Scientist: The target is a polyketide cyclase/dehydrase/lipid transport protein, with this sequence: MQTDRFDGWIAGVGTAAGLRVVIGHWPRSPFGAFTDVMVERPDGHRILLAPDERVADFVSSTYTFDETRLGPVTHSGSGAEHHVTTVELDLILRVGGRPALGWLLRAVPARLATAPAWIATVDAIARRVLPGVRTTGSAGGGRREYYGARDLHRVEHAVTRWEGEDQGALAPVDPPVRFGFGSTPRVPSLVRITTLVRSTDRSSRLASDP

The starting minibinder is: SEYYRYFRKELKKLRKYMTREDMYEFAREYQRFTAENRGKSRREFFRALKRFVRRQYRKYKRRARRR

Colleague: All structures and binding changes here are computed predictions, not experimental observations.

Scientist: Does Leu11Phe, in the binder's first helix, strengthen its hold on the target?

Colleague: Yes, predicted binding is much stronger. Leucine packs only against target Pro72, whereas phenylalanine also reaches Leu70 and Gly71. The broad ring probably covers this loop better. This candidate becomes the current lead.

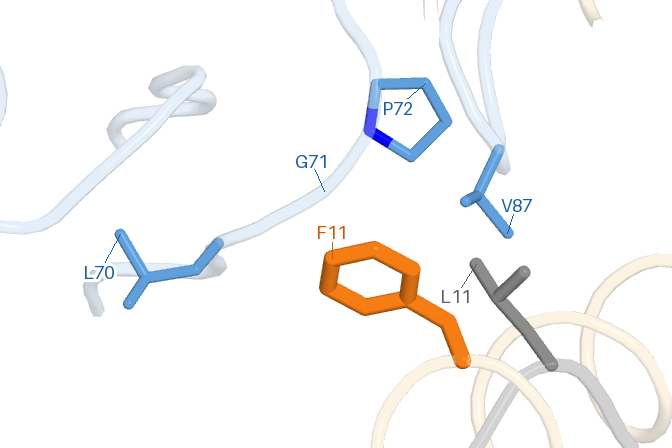
Leu11Phe beside target Leu70, Gly71, Pro72 and Val87, with the old side chain gray, the new one orange and target residues blue. Each close-up shows one of several predicted models, with close polar atoms joined by dashes; the text goes by what most predictions agree on, which may be fewer bonds.

Scientist: Is Arg20Tyr with Phe26Tyr, both in the second helix, an upgrade or a downgrade?

Colleague: A large predicted downgrade, with no reliable binding arrangement. In the lead, Arg20 forms a salt bridge with target Asp52, and Phe26 rests on target Pro72. Losing the charge or adding a hydroxyl to a packed ring could each be costly.

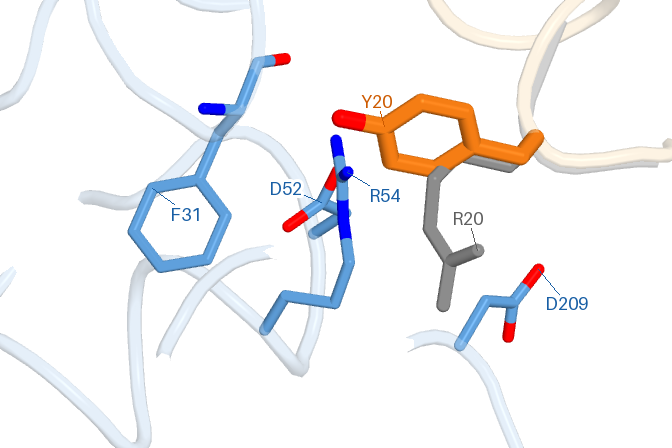
Arg20Tyr laid onto the earlier pose, near target Asp52 and Arg54.

Scientist: Are Arg8Glu and Tyr30Asn likely to harm binding?

Colleague: Yes, the prediction is severe harm, and the binder's placement becomes uncertain. Arg8 pairs with target Glu88, which a glutamate would probably repel. Tyr30 covers target Pro72 and Thr85, a long reach for asparagine. Either substitution could be responsible.

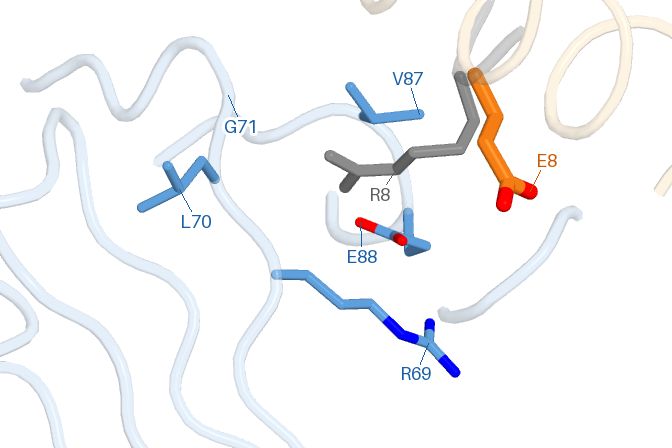
Arg8Glu laid onto the earlier pose, near target Arg69, Val87 and Glu88.

Scientist: How would you describe the impact of Arg8Tyr with Phe11Leu?

Colleague: Negative, most likely. Tyr8 packs on the target and hydrogen-bonds to its Glu88, but gives up arginine's salt bridge there and its bond to the Leu70 backbone. Leu11 touches only target Gly71, so shrinking that ring may explain part of the loss.

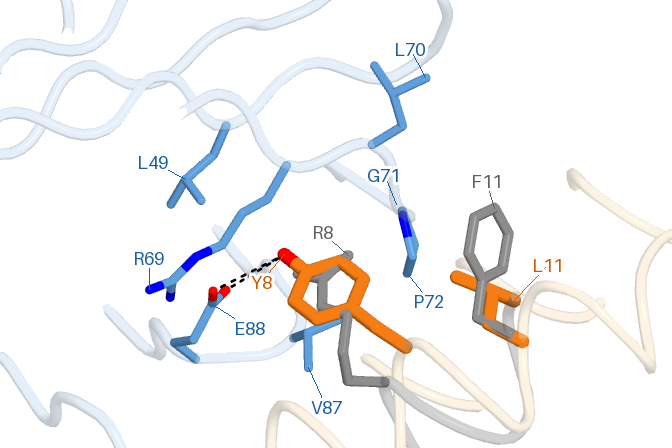
Arg8Tyr and Phe11Leu beside target Arg69, Leu70, Gly71, Pro72 and Glu88.

Scientist: What do Phe7Met and Arg20Tyr do to the strength of the complex?

Colleague: They weaken it greatly in the prediction. In the first helix, Met7 keeps phenylalanine's contact with target Val87 but loses Pro72. Tyr20 lies against target Asp52, Arg54 and Pro210 without a salt bridge. Arg20Tyr now appears in two poor candidates, which makes it suspect, though it is never tested alone.

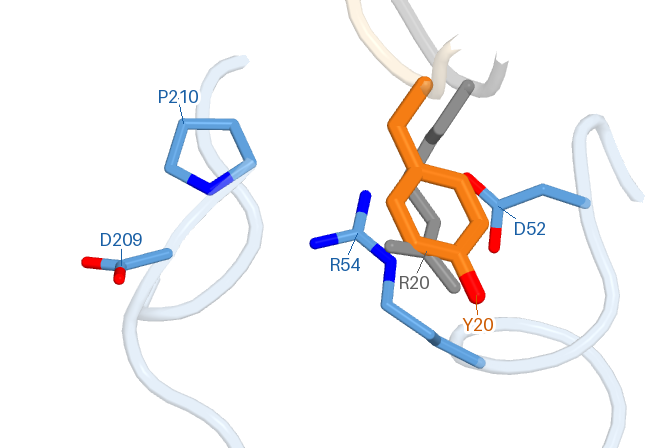
Arg20Tyr beside target Asp52, Arg54 and Pro210.

Scientist: Should Phe7Leu with Arg8Lys be considered a downgrade from the current lead?

Colleague: No, a predicted upgrade. Leu7 retains only target Val87, and Lys8 merely grazes that residue, without arginine's salt bridge. These losses don't explain the gain, but the binder also shifts: its Ser1 and Tyr3 make new contacts with target Gly164, and its Tyr4 with Glu88. The smaller side chains may allow a better seating. Both carry forward.

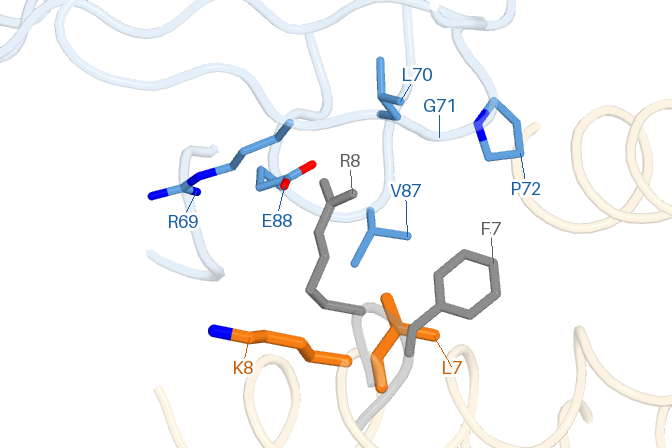
Arg8Lys and Phe7Leu beside target Arg69, Pro72, Val87 and Glu88.

Scientist: Do Thr34Ser and Arg38Phe strengthen the binder's hold?

Colleague: No, predicted binding is far weaker, with no dependable pose. Thr34, in the second helix, only brushes the target. Arg38, in the following loop, hydrogen-bonds to target His83, pairs with Asp90 and packs on Ile92. Phenylalanine cannot make those polar links, so it is the likelier cause.

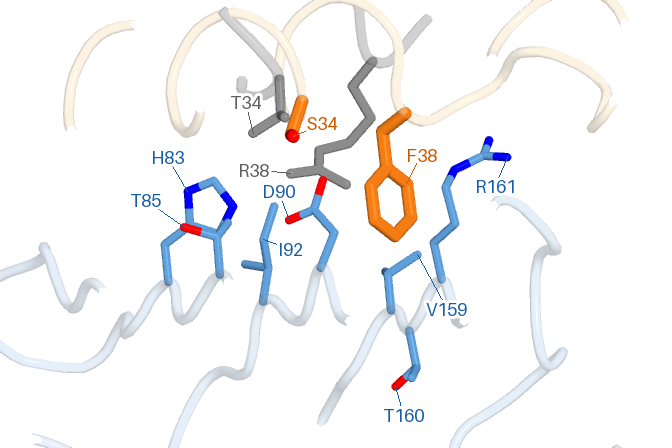
Arg38Phe and Thr34Ser beside target His83, Thr85, Asp90 and Ile92.

Scientist: Is Leu7Glu with Ala35Lys an upgrade or a downgrade?

Colleague: A steep predicted downgrade that leaves the docking uncertain. Leu7 sits on target Val87, a nonpolar partner ill suited to a carboxylate. Ala35, in the second helix, just reaches target His83, where lysine might crowd. Their effects can't be separated.

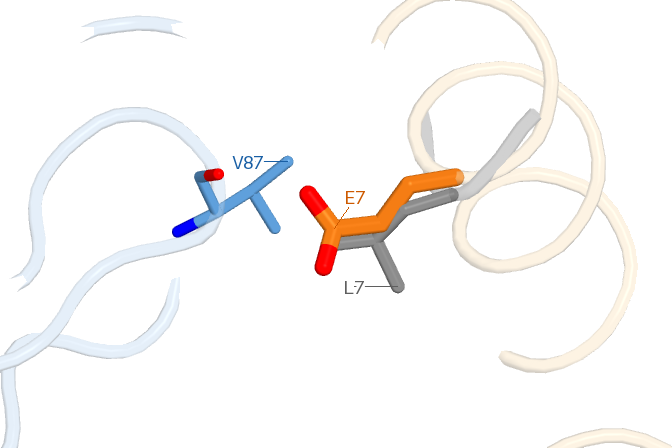
Leu7Glu laid onto the earlier pose, near target Val87.

Scientist: Are Phe11Leu and Gln31Leu likely to be harmful?

Colleague: Yes, likely very harmful, and no convincing complex emerges. Gln31, in the second helix, hydrogen-bonds to the target's strands, through the backbones of Thr74 and His83 and through Ser76 and Thr85. Leucine's side chain can make none of these bonds. Shrinking Phe11, now on target Pro72 and Val87, probably adds to the damage.

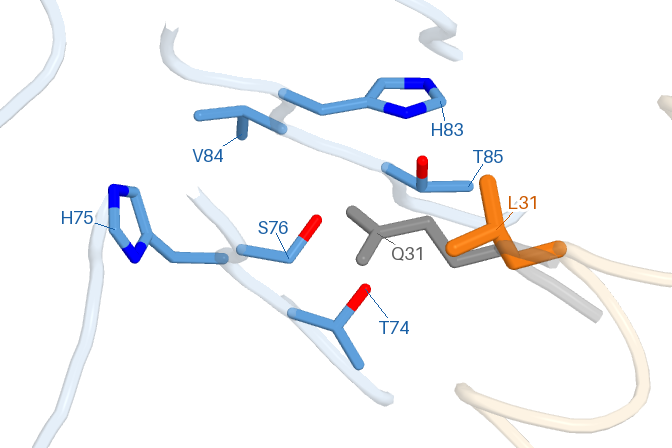
Gln31Leu beside target Thr74, Ser76, His83 and Thr85.

Scientist: How would you describe the impact of Ala27Gly with Gln31Asn?

Colleague: Positive, according to the prediction. Gly27 trades alanine's packing on target Pro72 for a backbone hydrogen bond to Thr74. Asn31 preserves glutamine's hydrogen bonds and adds one to target His83. Together, the shorter residues may let the second helix settle closer to the strands. This is the new lead.

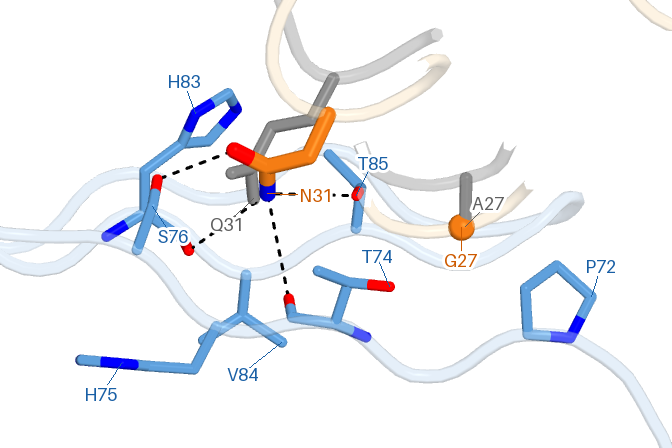
Gln31Asn and Ala27Gly beside target Pro72, Thr74, Ser76, His83 and Thr85.

Scientist: What do Tyr4Leu and Arg28Gln do to the complex?

Colleague: They are predicted to weaken it. Tyr4, early in the first helix, spans target Val87, Glu88 and Glu163. Leucine misses Glu88, and the binder's tip loses its contacts with target Gly164 and Glu165. Binder position 28 hardly meets target Thr74 either way, so losing the ring probably matters more.

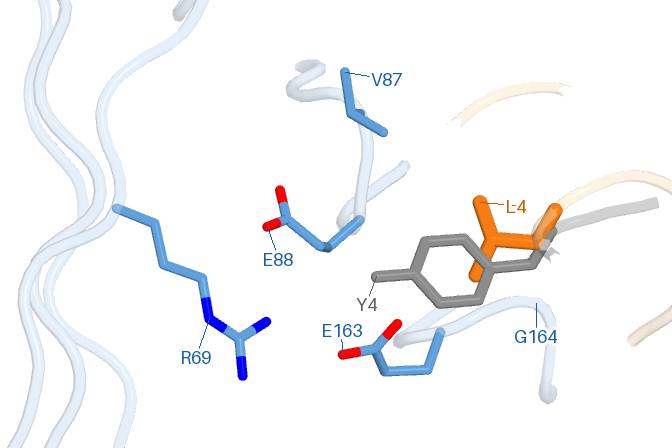
Tyr4Leu beside target Val87, Glu88, Glu163 and Gly164.

Scientist: Should Tyr4Trp with Asn31His count as a downgrade?

Colleague: No, essentially a lateral move in predicted binding. Tryptophan covers the same target residues as tyrosine. His31 still hydrogen-bonds to target Ser76, His83 and Thr85, exchanging asparagine's backbone bonds for wider packing. Each seems to preserve the chemistry its site needs, and the lead stays.

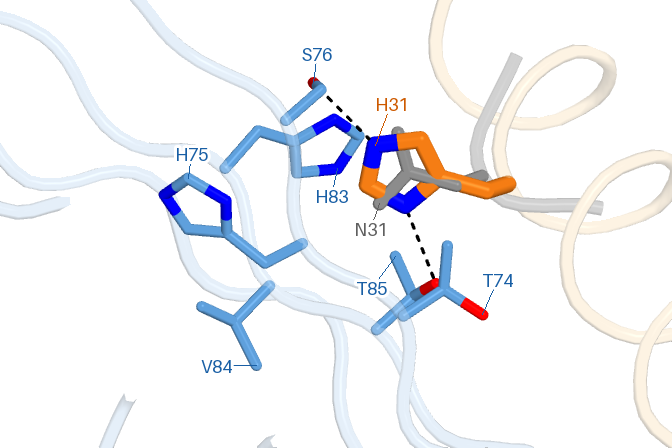
Asn31His beside target Thr74, His75, Ser76, His83, Val84 and Thr85.

Scientist: Does Thr34Ser alone strengthen binding?

Colleague: No, predicted binding stays roughly where it is. The hydroxyl switches its hydrogen bond from target His83 to Asp90, while binder Arg38 loses its salt bridge to Asp90. This tolerance points further toward Arg38Phe as the problem in the earlier pair.

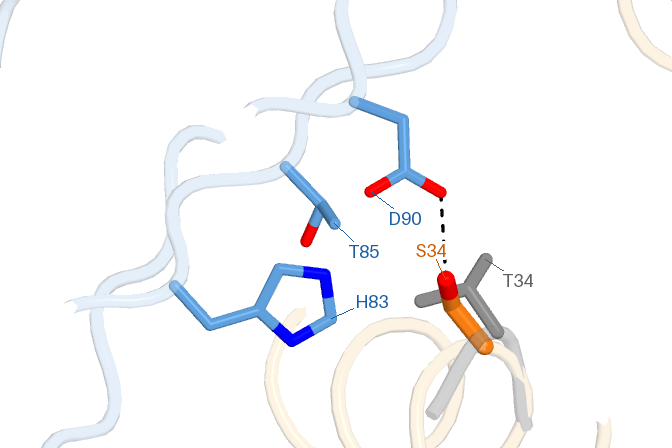
Thr34Ser beside target His83, Thr85 and Asp90.

Scientist: Is Tyr24Arg with Phe45Ile an upgrade or a downgrade?

Colleague: Neither; the prediction is a sideways move. Tyr24, in the second helix, packs on target Pro51 and hydrogen-bonds to Asp52, while arginine finds no lasting partner. Binder position 45, in the third helix, has no stable target contact in either form. Tyr24's contacts appear dispensable.

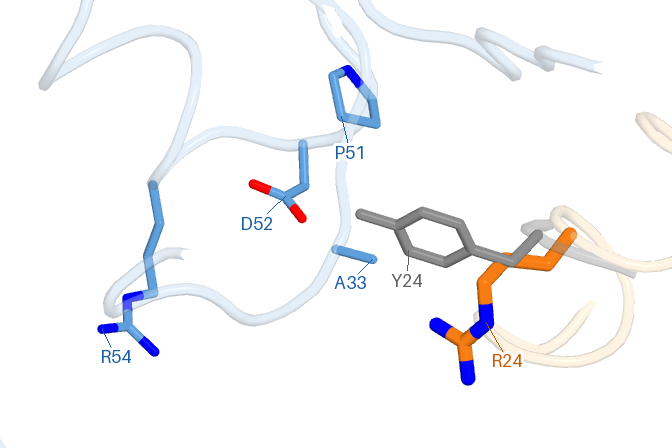
Tyr24Arg near target Pro51, Asp52 and Arg54.

Scientist: Are Tyr30Asn and Thr34Lys likely to be harmful?

Colleague: Yes, predicted binding falls sharply, with no trustworthy pose. Asparagine removes the ring lying on target Thr85, and a long, charged lysine replaces the small hydroxyl bonded to target His83. Both candidates containing Tyr30Asn fare badly, but each carries another plausible cause.

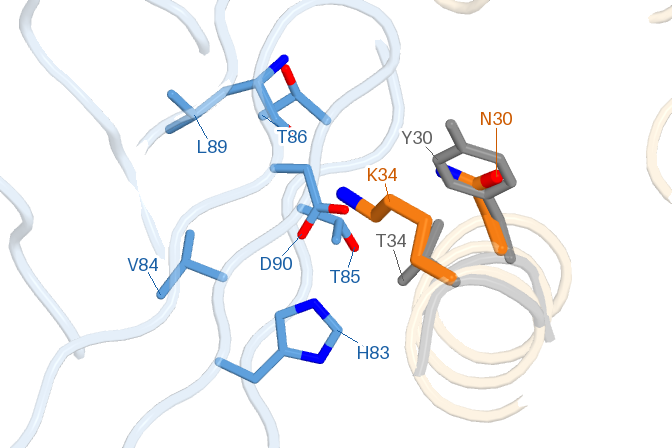
Thr34Lys and Tyr30Asn laid onto the earlier pose, near target His83, Thr85 and Asp90.

Scientist: How would you describe the impact of Tyr4Ser?

Colleague: Strongly negative, most likely, and the binder no longer docks convincingly. Serine is presumably too small to span target Val87, Glu88 and Glu163 as tyrosine does. This lone substitution, alongside the leucine and tryptophan candidates, suggests that the site wants a large ring more than a hydroxyl.

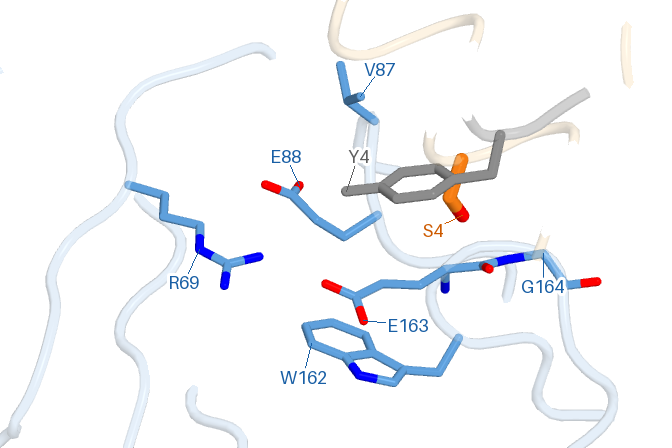
Tyr4Ser laid onto the earlier pose, near target Val87, Glu88 and Glu163.

Scientist: What do Lys8Arg and Tyr30His do to the strength of the complex?

Colleague: Nothing notable is predicted. Arg8, like lysine, only skims target Val87, and its earlier salt bridge does not return. His30 lightly touches target Thr85 and Thr86, where tyrosine packs against Thr85. A smaller ring seems tolerable, and the lead is unchanged.

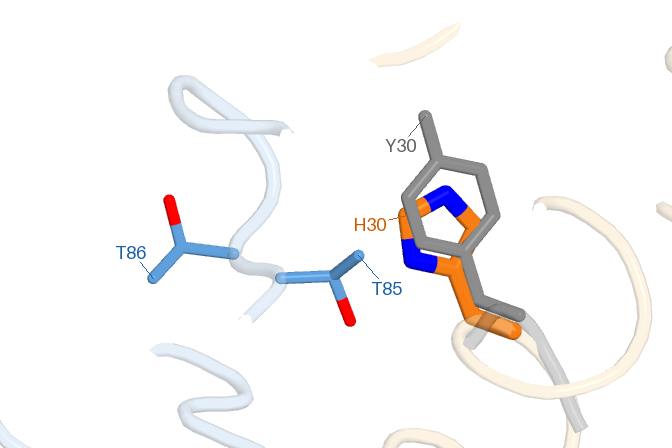
Tyr30His beside target Thr85 and Thr86.

Scientist: Which design comes out best overall?

Colleague: The one carrying Phe7Leu, Arg8Lys, Leu11Phe, Ala27Gly and Gln31Asn. It has a confidently modelled interface and far better predicted binding than the start. Its sequence is: SEYYRYLKKEFKKLRKYMTREDMYEFGREYNRFTAENRGKSRREFFRALKRFVRRQYRKYKRRARRR

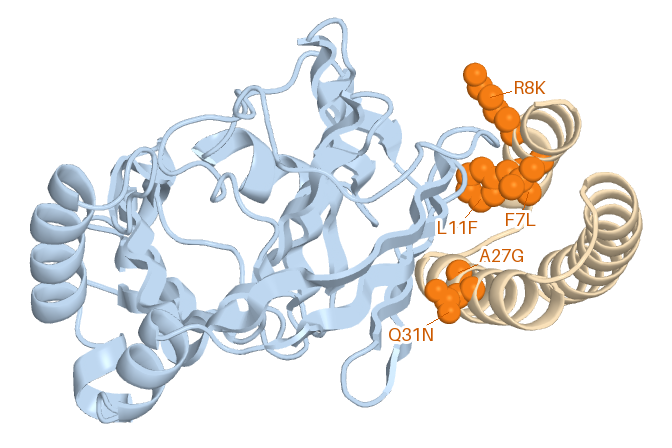
The final complex, with the target pale blue, the binder pale orange and side chains that differ from the start as orange spheres.

Scientist: What does this target want from a binder?

Colleague: On the binder's first helix, the predictions favor a large aromatic at position 4, across target Val87, Glu88 and Glu163, and phenylalanine at 11, against the target's Gly71 and Pro72. These are the clearest preferences, since single substitutions support them. Leucine at 7 works together with lysine or arginine at 8.

On the second helix, they favor glycine at 27 paired with asparagine at 31, where a side chain able to hydrogen-bond to target Ser76, His83 and Thr85 seems important. They also support a ring at binder position 30, a small hydroxyl residue at 34, and keeping Arg20 and Arg38 near target Asp52 and Asp90.

They argue against shrinking binder positions 4 and 11. Less certainly, because the substitutions come in pairs, they disfavor glutamate at 7 or 8, asparagine at 30, leucine at 31, lysine at 34, and aromatics in place of Arg20 or Arg38.